Side-chain swaps in a minibinder against a winged helix domain

The site on this winged helix DNA-binding domain-containing protein from Pedobacter hartonius posed a mixed chemical problem. Nonpolar side chains from several helices and strands lay among lysines, glutamates and small hydroxyl-bearing residues. A binder had to cover the oily surface without stripping water from polar groups that it could not pair.

Target sequence: MVTKQGVSKTVKELERLGLVYTGKSETDARSIMIYLTEEGKNLYTAIGKMADTMTEKYINLIGAKKYEQFISTCVKISKWHENKEDGII

Starting sequence of the 83-residue minibinder: MSKTLFKLAEAMLDELEKEVEKAPKKNKEKYKAAIHFSRLQLDQIKEEEEENGKFTEKIARNLFQLLITIIAIGAELERDINR

Computed backbone of the complex, before any changes:
């Protein structure tokens, strides 16, 4: 994982918990490299499984075609909302 | 008005941080870490949106996937609290 901003409170908390460690980018001194520890990799995978399980429940409920259509519709509407403020003025 | 969906994700994570203190001690650190990882992902999406200058389809899809992740964490947390 890479961030181009400085180390946040969130990154420091993950570091304190032994889940990540940081280093400076060799190619961009303003970029921070974020590395997962072994425990960090395990937990990150577990979080991904939680999300996948929820997605599977949605797909079982409405079918894969309707699920993708729902997400696509949300994406279209959200792009309209979030970009319209850039076009006003 | 500032970016509304980013504010929604932040509010959901803030609520989870309050609720995590109710979790059984054995699971509390797992949920705190999950919340912190989700905030890191949200920050990365924000940085990408700022660099692009636009709320792109890729950014929108990543943000909705993150919202589903946050919902999933919350569902697991509520089950553990109410067990």
């Amino acid at each position: 994982m890479v961030t181009k901003q400085g180390v946040s409170k969130t990154v420091k908390e993950l570091e304190r918990l032994g889940l990540v460690y940081t280093g400076k980018s060799e190619t961009d001194a303003r970029s921070i490299m974020i590395y997962l520890t072994e425990e960090g990799k395990n937990l990150y995978t577990a979080i991904g499984k939680m999300a996948d399980t929820m997605t599977e429940k949605y797909i079982n409920l409405i079918g894969a075609k309707k699920y993708e259509q729902f997400i696509s519709t949300c994406v279209k509407i959200s792009k309209w909302h979030e970009n319209k403020e850039d076009g006003i003025i | 008005m500032s970016k509304t969906l980013f504010k929604l994700a932040e509010a959901m994570l803030d609520e989870l941080e309050k609720e995590v203190e109710k979790a059984p001690k054995k699971n509390k650190e797992k949920y705190k870490a999950a919340i912190h990882f989700s905030r890191l992902q949200l920050d990365q999406i924000k940085e990408e949106e700022e660099e692009n200058g636009k709320f792109t389809e890729k950014i929108a899809r990543n943000l909705f996937q993150l919202l589903i992740t946050i919902i999933a964490i919350g569902a697991e947390l509520e089950r553990d609290i109410n067990r």

All structures and effects described here were predicted by computation and assessed at the binding interface; none was measured. The binder met the target mainly through its second and third helices and the loop between them. Each trial was made on the parent, meaning the best design up to that point, and swaps always refer to binder residues.

Trial 1. Predicted affinity after L40Y stood below that of the parent. Leu40, in the binder's second helix, had rested against target Met1 and Leu14, whereas the tyrosine lay against Val11 and Ile34. Binder Ala33 also left target Leu43, and binder Gln41 lost its hydrogen bond to Tyr44. A rigid ring with a polar tip probably suited this nonpolar patch less well than leucine did.

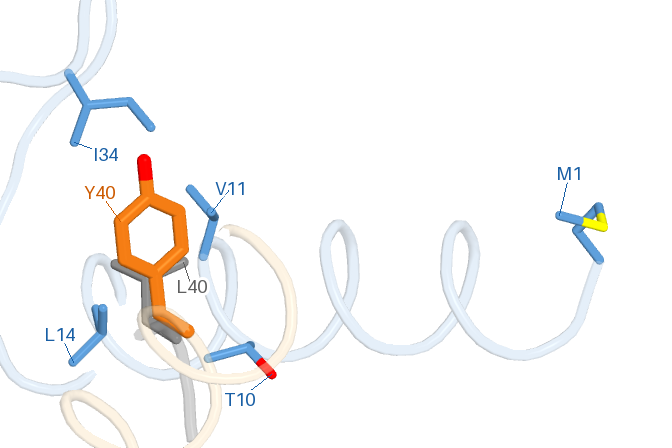
L40Y near target Met1, Val11, Leu14 and Ile34, with the old side chain gray, the new one orange and target residues blue. Dashes in these pictures mark polar contacts in a single prediction; a bond that most other predictions lack is treated as absent in the text.

Trial 2. The computed verdict on E57Y was reduced binding. Glu57, in the third helix, had lain across target Val75 and Lys79, and the tyrosine kept only Val75. Nearby, binder Phe55 lost its backbone hydrogen bond to Asn83 and binder Phe64 left Ser78, while Ala33 again parted from target Leu43. Removing a negative charge beside a lysine may have contributed, as may the ring's bulk.

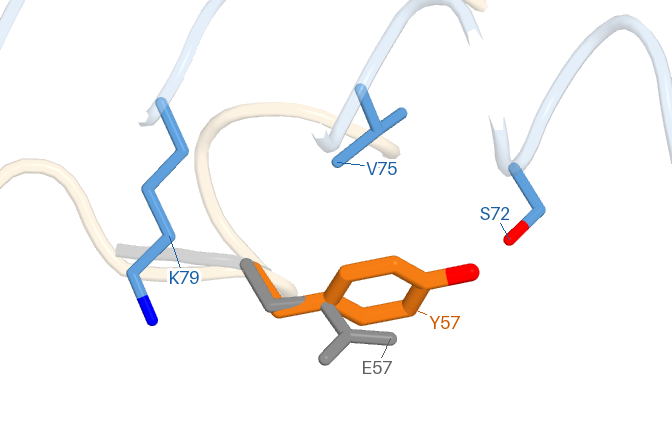
E57Y beside target Ser72, Val75 and Lys79.

Trial 3. In the E57Q variant, the modelled interaction with the target was weakened. Glutamine, nearly the shape of glutamate but neutral, still touched target Val75 and Lys79. Binder Met1 gained contact with Glu82, but binder Phe55 left Lys79 and Thr69 left Ala51. With shape largely conserved, the result suggested that charge mattered at position 57.

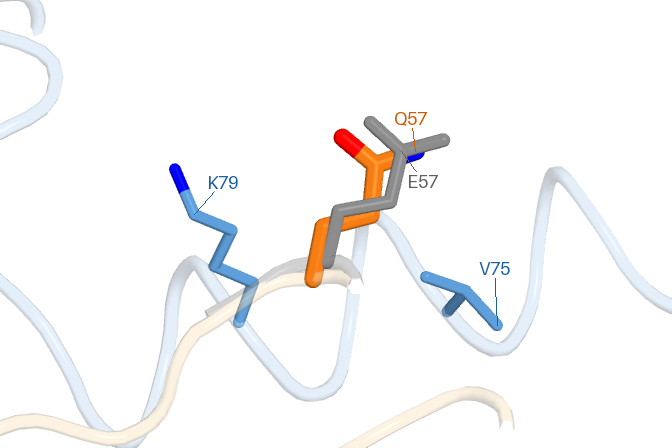
E57Q beside target Val75 and Lys79.

Trial 4. Expected affinity after R39L and A72W stood far below that of the parent. Arg39, in the second helix, had touched target Thr10, and Ala72, in the third, had sat against Met50 and Met54. The variant could not be placed reliably on the target, so its contacts were unknown. Tryptophan may have been too large for the space of a methyl group, but the loss of arginine could also have been responsible.

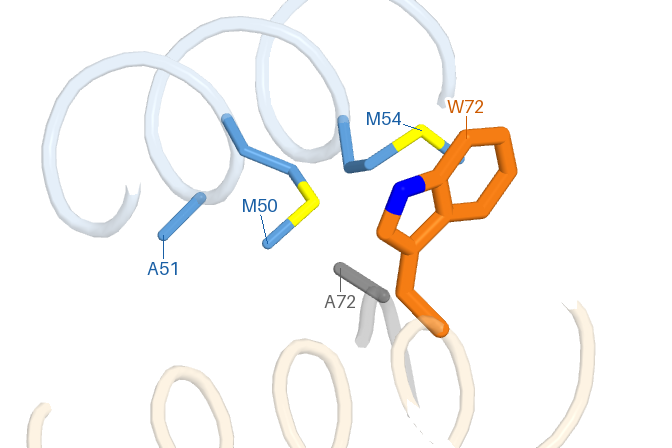
A72W at target Met50, Ala51 and Met54.

Trial 5. The predicted verdict on F37I with A75S was greatly reduced binding. Phe37, in the second helix, had filled a pocket formed by target Leu14, Leu19, Val20, Leu36, Gly40, Leu43, Tyr44 and Ile47, while binder Ala75 had only grazed Met54. No dependable binding geometry emerged. A shorter, branched isoleucine failing to fill the pocket seemed the likelier cause, although neither swap was tested alone.

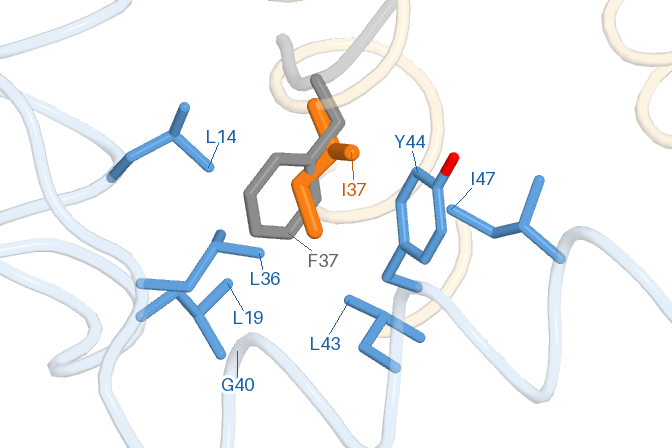
F37I among target Leu14, Leu19, Leu36, Gly40, Leu43, Tyr44 and Ile47.

Trial 6. In the F55L variant, the computed interaction was weakened. From the loop between the second and third helices, Phe55 had covered target Ser78, Lys79 and Glu82 and made a backbone hydrogen bond to Asn83. Leucine retained only Ser78 and Glu82. The broad ring was probably better at covering the carbon stems of these polar residues and holding the loop in place.

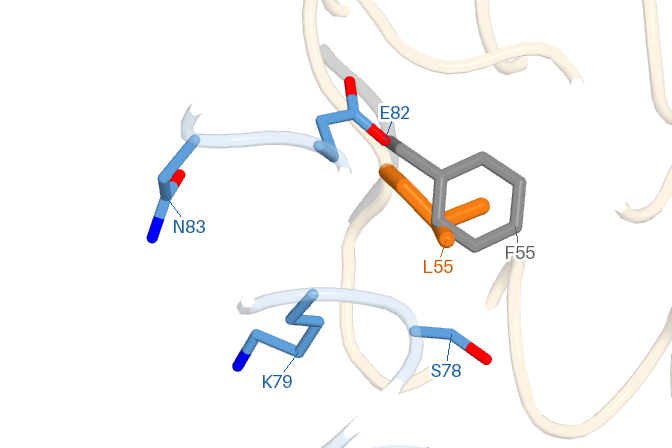
F55L beside target Ser78, Lys79, Glu82 and Asn83.

Trial 7. Modelled affinity after Q44W and E47S stood about level with that of the parent, which was retained. In the second helix, Gln44 had only brushed target Met1 and Val2, whereas tryptophan leaned on Val2 and hydrogen-bonded to its backbone. Glu47 had hydrogen-bonded to target Thr3 and the Lys4 backbone and touched Gln5, but serine made no lasting contact. The bond from binder Gln41 to Tyr44 also disappeared. Gains and losses may have cancelled, or this edge may have contributed little.

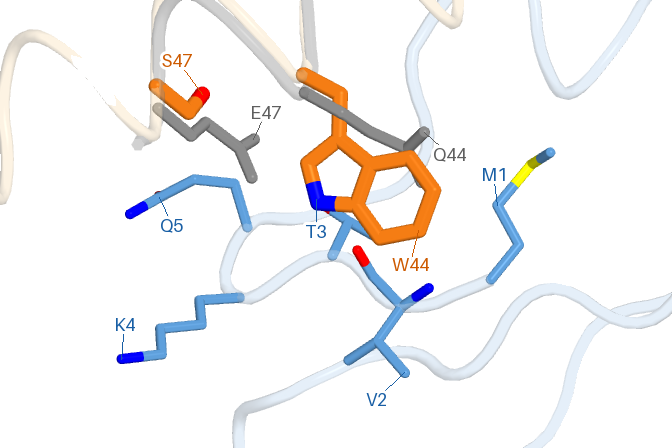
Q44W and E47S along target Met1, Val2, Thr3, Lys4 and Gln5.

Trial 8. The predicted verdict on F64V was reduced binding. Phe64, in the third helix, had spanned target Cys74, Val75 and Ser78, but valine reached only Cys74. One turn along, binder Ile68 lost its contacts with Met54 and Tyr58. The short, branched side chain, which is also less comfortable in a helix, apparently loosened the packing beyond its own position.

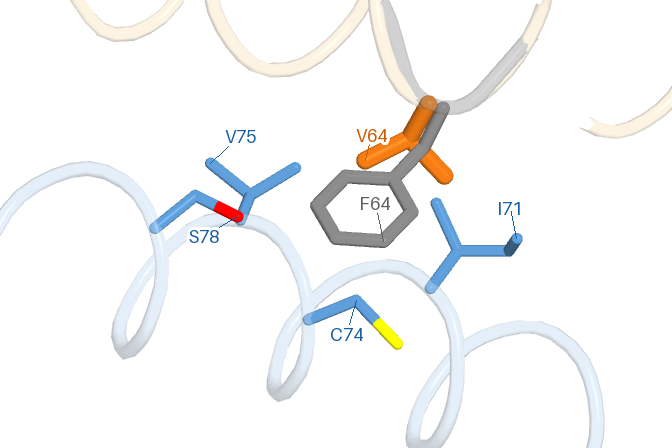
F64V near target Ile71, Cys74, Val75 and Ser78.

Trial 9. In the variant with A34I and A72F, the modelled interaction was greatly weakened. Ala34, in the second helix, had faced target Ile47, and Ala72 had faced Met50 and Met54. The prediction did not settle on a trustworthy complex. Both swaps added bulk where the helices approached the target closely, so crowding was plausible. As in trial 4, the aromatic residue at position 72 could not be judged apart from its companion.

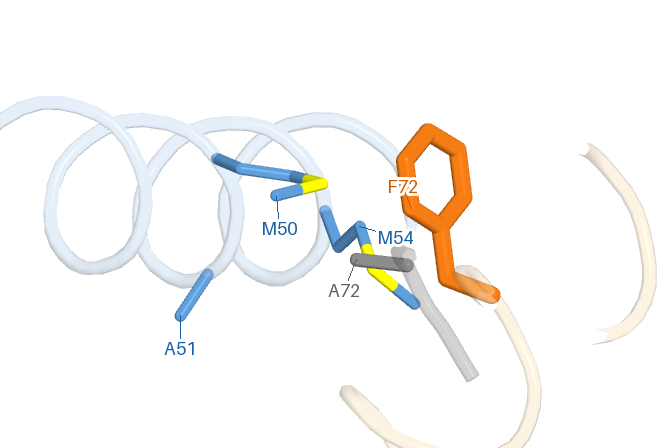
A72F at target Met50, Ala51 and Met54.

Trial 10. Computed affinity after H36Y and F64Q stood about level with that of the parent, and neither swap was kept. His36, in the second helix, had touched target Glu13 and Leu14, and tyrosine added Thr10. Gln64 met Ile71 in place of Cys74, Val75 and Ser78. Binder Leu5 reached Ser78 and binder Glu57 formed a salt bridge with Lys79, while the Ala33 and Gln41 contacts with the target were lost. Phenylalanine at 64 was thus replaceable in this pairing, perhaps because gains elsewhere compensated.

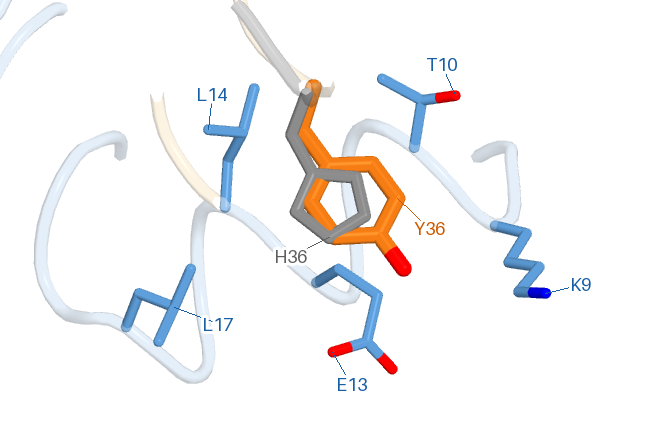
H36Y beside target Thr10, Glu13, Leu14 and Leu17.

Trial 11. The predicted verdict on E57A was greatly reduced binding. Alanine stayed in touch with target Lys79 but no longer reached Val75. It lacked both the glutamate's charge and the carbon stem that had covered the valine, which may explain why it fared worse than glutamine or tyrosine.

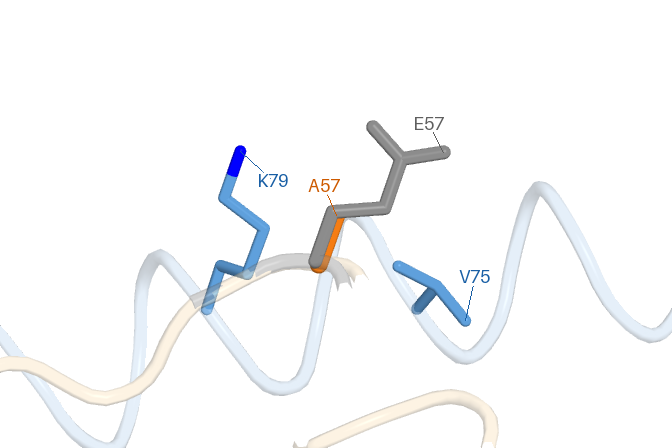
E57A beside target Val75 and Lys79.

Trial 12. In the I68L variant, the computed interaction was greatly weakened. Ile68, in the third helix, had nestled against target Met54 and Tyr58, and with leucine the binder's placement became uncertain. The two residues are alike in size and hydrophobicity but branch at different carbons, so the result suggested a site sensitive to exact shape.

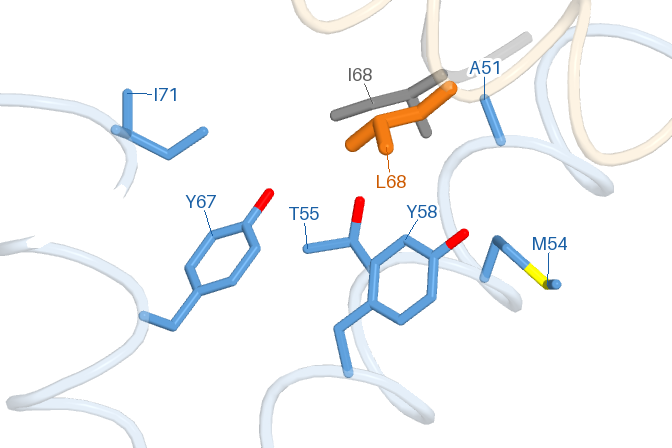
I68L near target Met54, Thr55, Tyr58, Tyr67 and Ile71.

Trial 13. Predicted affinity after K30Y stood above that of the parent, and the variant became the new parent. Lys30, early in the second helix, had made only glancing contact with target Leu43. Tyrosine lay against both Leu43 and Met50, probably covering nonpolar surface that a flexible, charged lysine had left exposed. The gain came despite binder Ala33 leaving Leu43 and binder Gln41 losing its hydrogen bond to Tyr44.

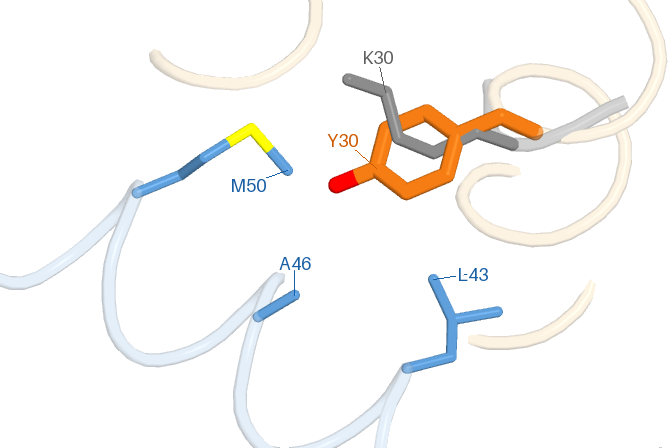
K30Y beside target Leu43, Ala46 and Met50.

Trial 14. The modelled verdict on M1S with H36F was essentially unchanged binding, so the parent carrying Tyr30 remained. At the binder's N terminus, Met1 had skimmed target His81, and serine skimmed Asp86. Phe36 kept the histidine's contacts with Glu13 and Leu14 and added Thr10 and Leu17. Binder Glu49, however, came close to the like-charged Asp86, and that repulsion may have offset the wider coverage.

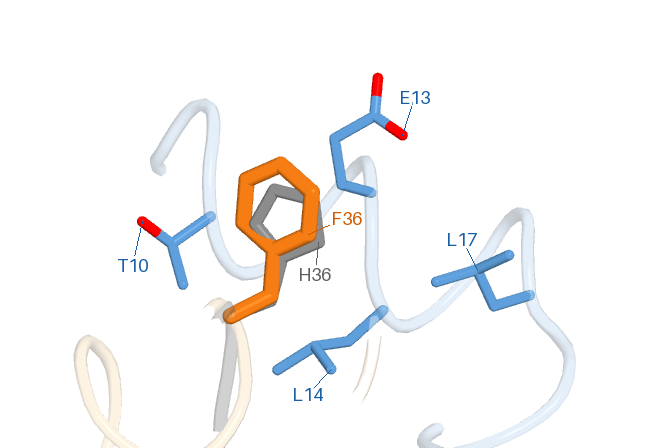
H36F beside target Thr10, Glu13, Leu14 and Leu17.

Trial 15. In the variant with H36F and F55L, the predicted interaction was greatly weakened. The swaps removed the histidine facing target Glu13 and Leu14 and the loop ring covering Ser78, Lys79 and Glu82, and no reliable arrangement of the complex was found. F55L had been unfavorable alone on the earlier parent, but its share of this larger loss was unclear.

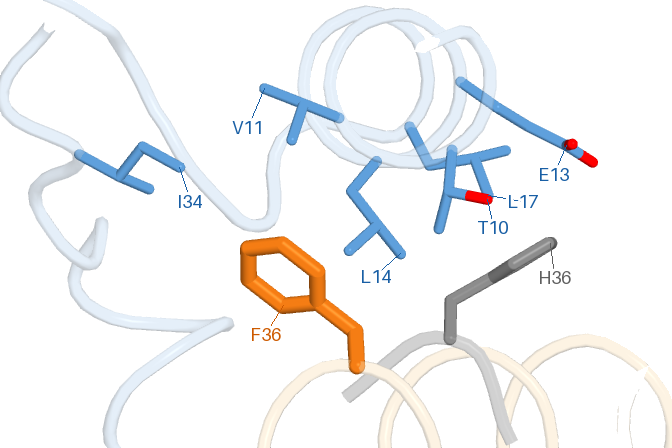
H36F near target Thr10, Glu13, Leu14, Leu17 and Ile34.

Trial 16. Computed affinity after E57D stood below that of the parent. Aspartate kept the contacts with target Val75 and Lys79 and even formed a salt bridge with the lysine, so the contacts did not explain the decline. Its shorter stem and poorer helix-forming tendency were possible causes. Together with the other swaps here, this suggested that glutamate's length mattered as well as its charge.

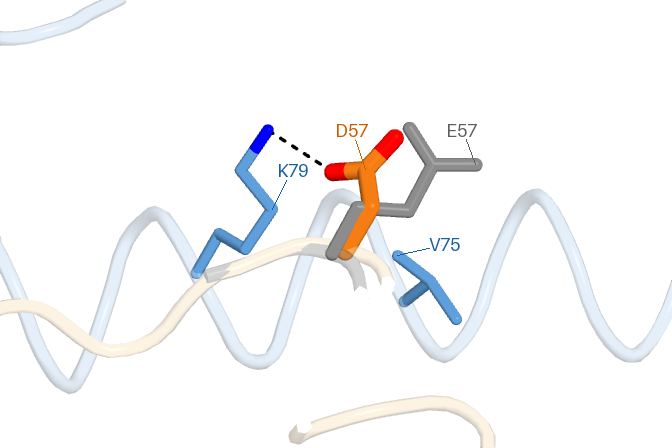
E57D beside target Val75 and Lys79.

Trial 17. The predicted verdict on H36F alone was greatly reduced binding. The binder shifted on the target, and Phe36 left Glu13 to lie against Thr10, Val11, Leu14 and Ile34. Binder Phe37 and Leu40 both lost Leu14, and the backbone hydrogen bond to target Glu82 passed from Leu5 to Ser2. Binder Tyr30 gained Ile47 and Lys32 formed a salt bridge with Glu13. The ring may have displaced its neighbors from Leu14, although the level result with M1S showed that its effect depended on context.

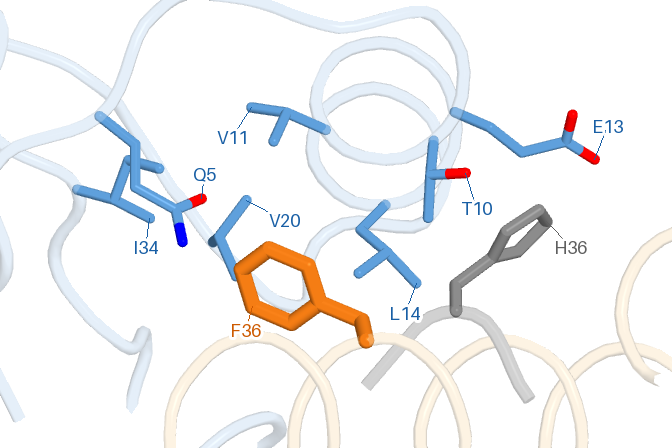
H36F among target Thr10, Val11, Glu13, Leu14, Val20 and Ile34.

Trial 18. In the variant with M1S and D43E, the modelled interaction was strengthened, and both swaps passed into the new parent. Asp43, in the second helix, had made no persistent target contact, whereas glutamate, longer by one methylene, hydrogen-bonded to target Ser8 and Thr10. Position 1 merely traded a faint contact with His81 for one with Glu82. The new hydrogen bonds offered the more evident explanation, but neither swap was isolated, and M1S had also appeared to alter the effect of H36F.

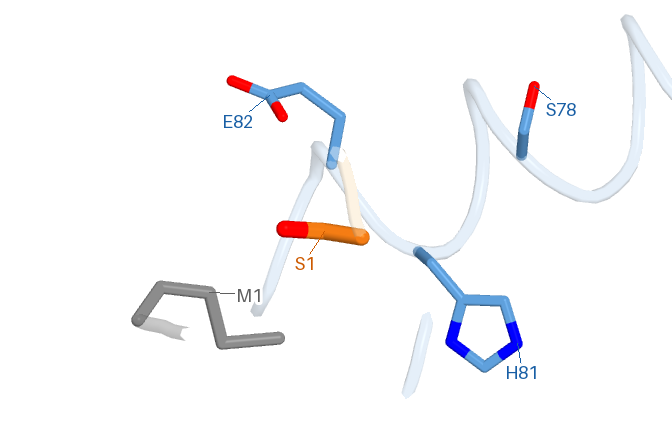
M1S near target Ser78, His81 and Glu82, with the old binder laid onto the new pose.

Trial 19. Expected affinity after R39K stood far below that of the parent. In this parent Arg39 only just reached target Thr10, and lysine made fuller contact with it while keeping the positive charge. The contacts therefore did not account for the loss. Arginine's guanidinium group may have helped organize neighboring binder side chains, but this remained conjecture.

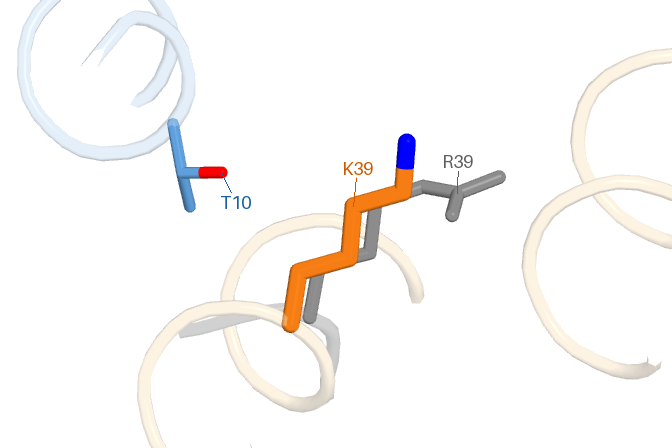
R39K beside target Thr10.

The best design overall came from trial 18 and carried M1S, K30Y and D43E. It was predicted to bind far better than the starting design, and its interface was modelled with confidence.

Final sequence: SSKTLFKLAEAMLDELEKEVEKAPKKNKEYYKAAIHFSRLQLEQIKEEEEENGKFTEKIARNLFQLLITIIAIGAELERDINR

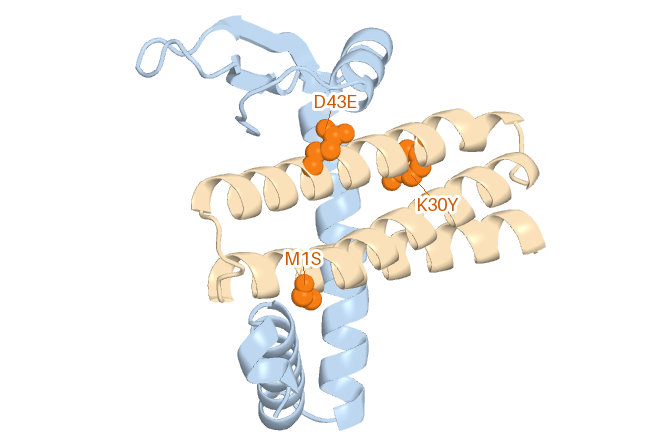
The final complex, with the target pale blue, the binder pale orange and the side chains that differ from the start as orange spheres.

For this target, the predictions favored a closely fitted nonpolar core. On the binder's second helix, Phe37 occupied the pocket between target Leu14 and Ile47, Leu40 covered Leu14 and Ile34, and Tyr30 added an aromatic face over Leu43. The third helix supplied branched Ile68 against target Met54 and Tyr58, and a large ring at 64 over Cys74, Val75 and Ser78, where valine fell short but glutamine was tolerated in one pairing. In the loop, phenylalanine was preferred to leucine at 55. Small residues at 34 and 72 and the ring at 37 looked safest to keep, although that evidence came only from paired swaps.

Around the rim, the predictions favored polar side chains of the proper length. Binder Glu57 lay across target Val75 and Lys79 and outperformed every replacement tried, and Glu43, introduced together with Ser1, reached the hydroxyls of Ser8 and Thr10. Arginine was preferred to lysine at 39, and histidine was the safer choice at 36. Salt bridges from binder Arg61 to target Glu68 and from binder Glu51 to target Lys4 were present in the final model but were not tested. The predictions argued against tyrosine at 40, against adding bulk where the helices already lay close to the target, and against assuming that a conservative swap or an extra contact would be harmless.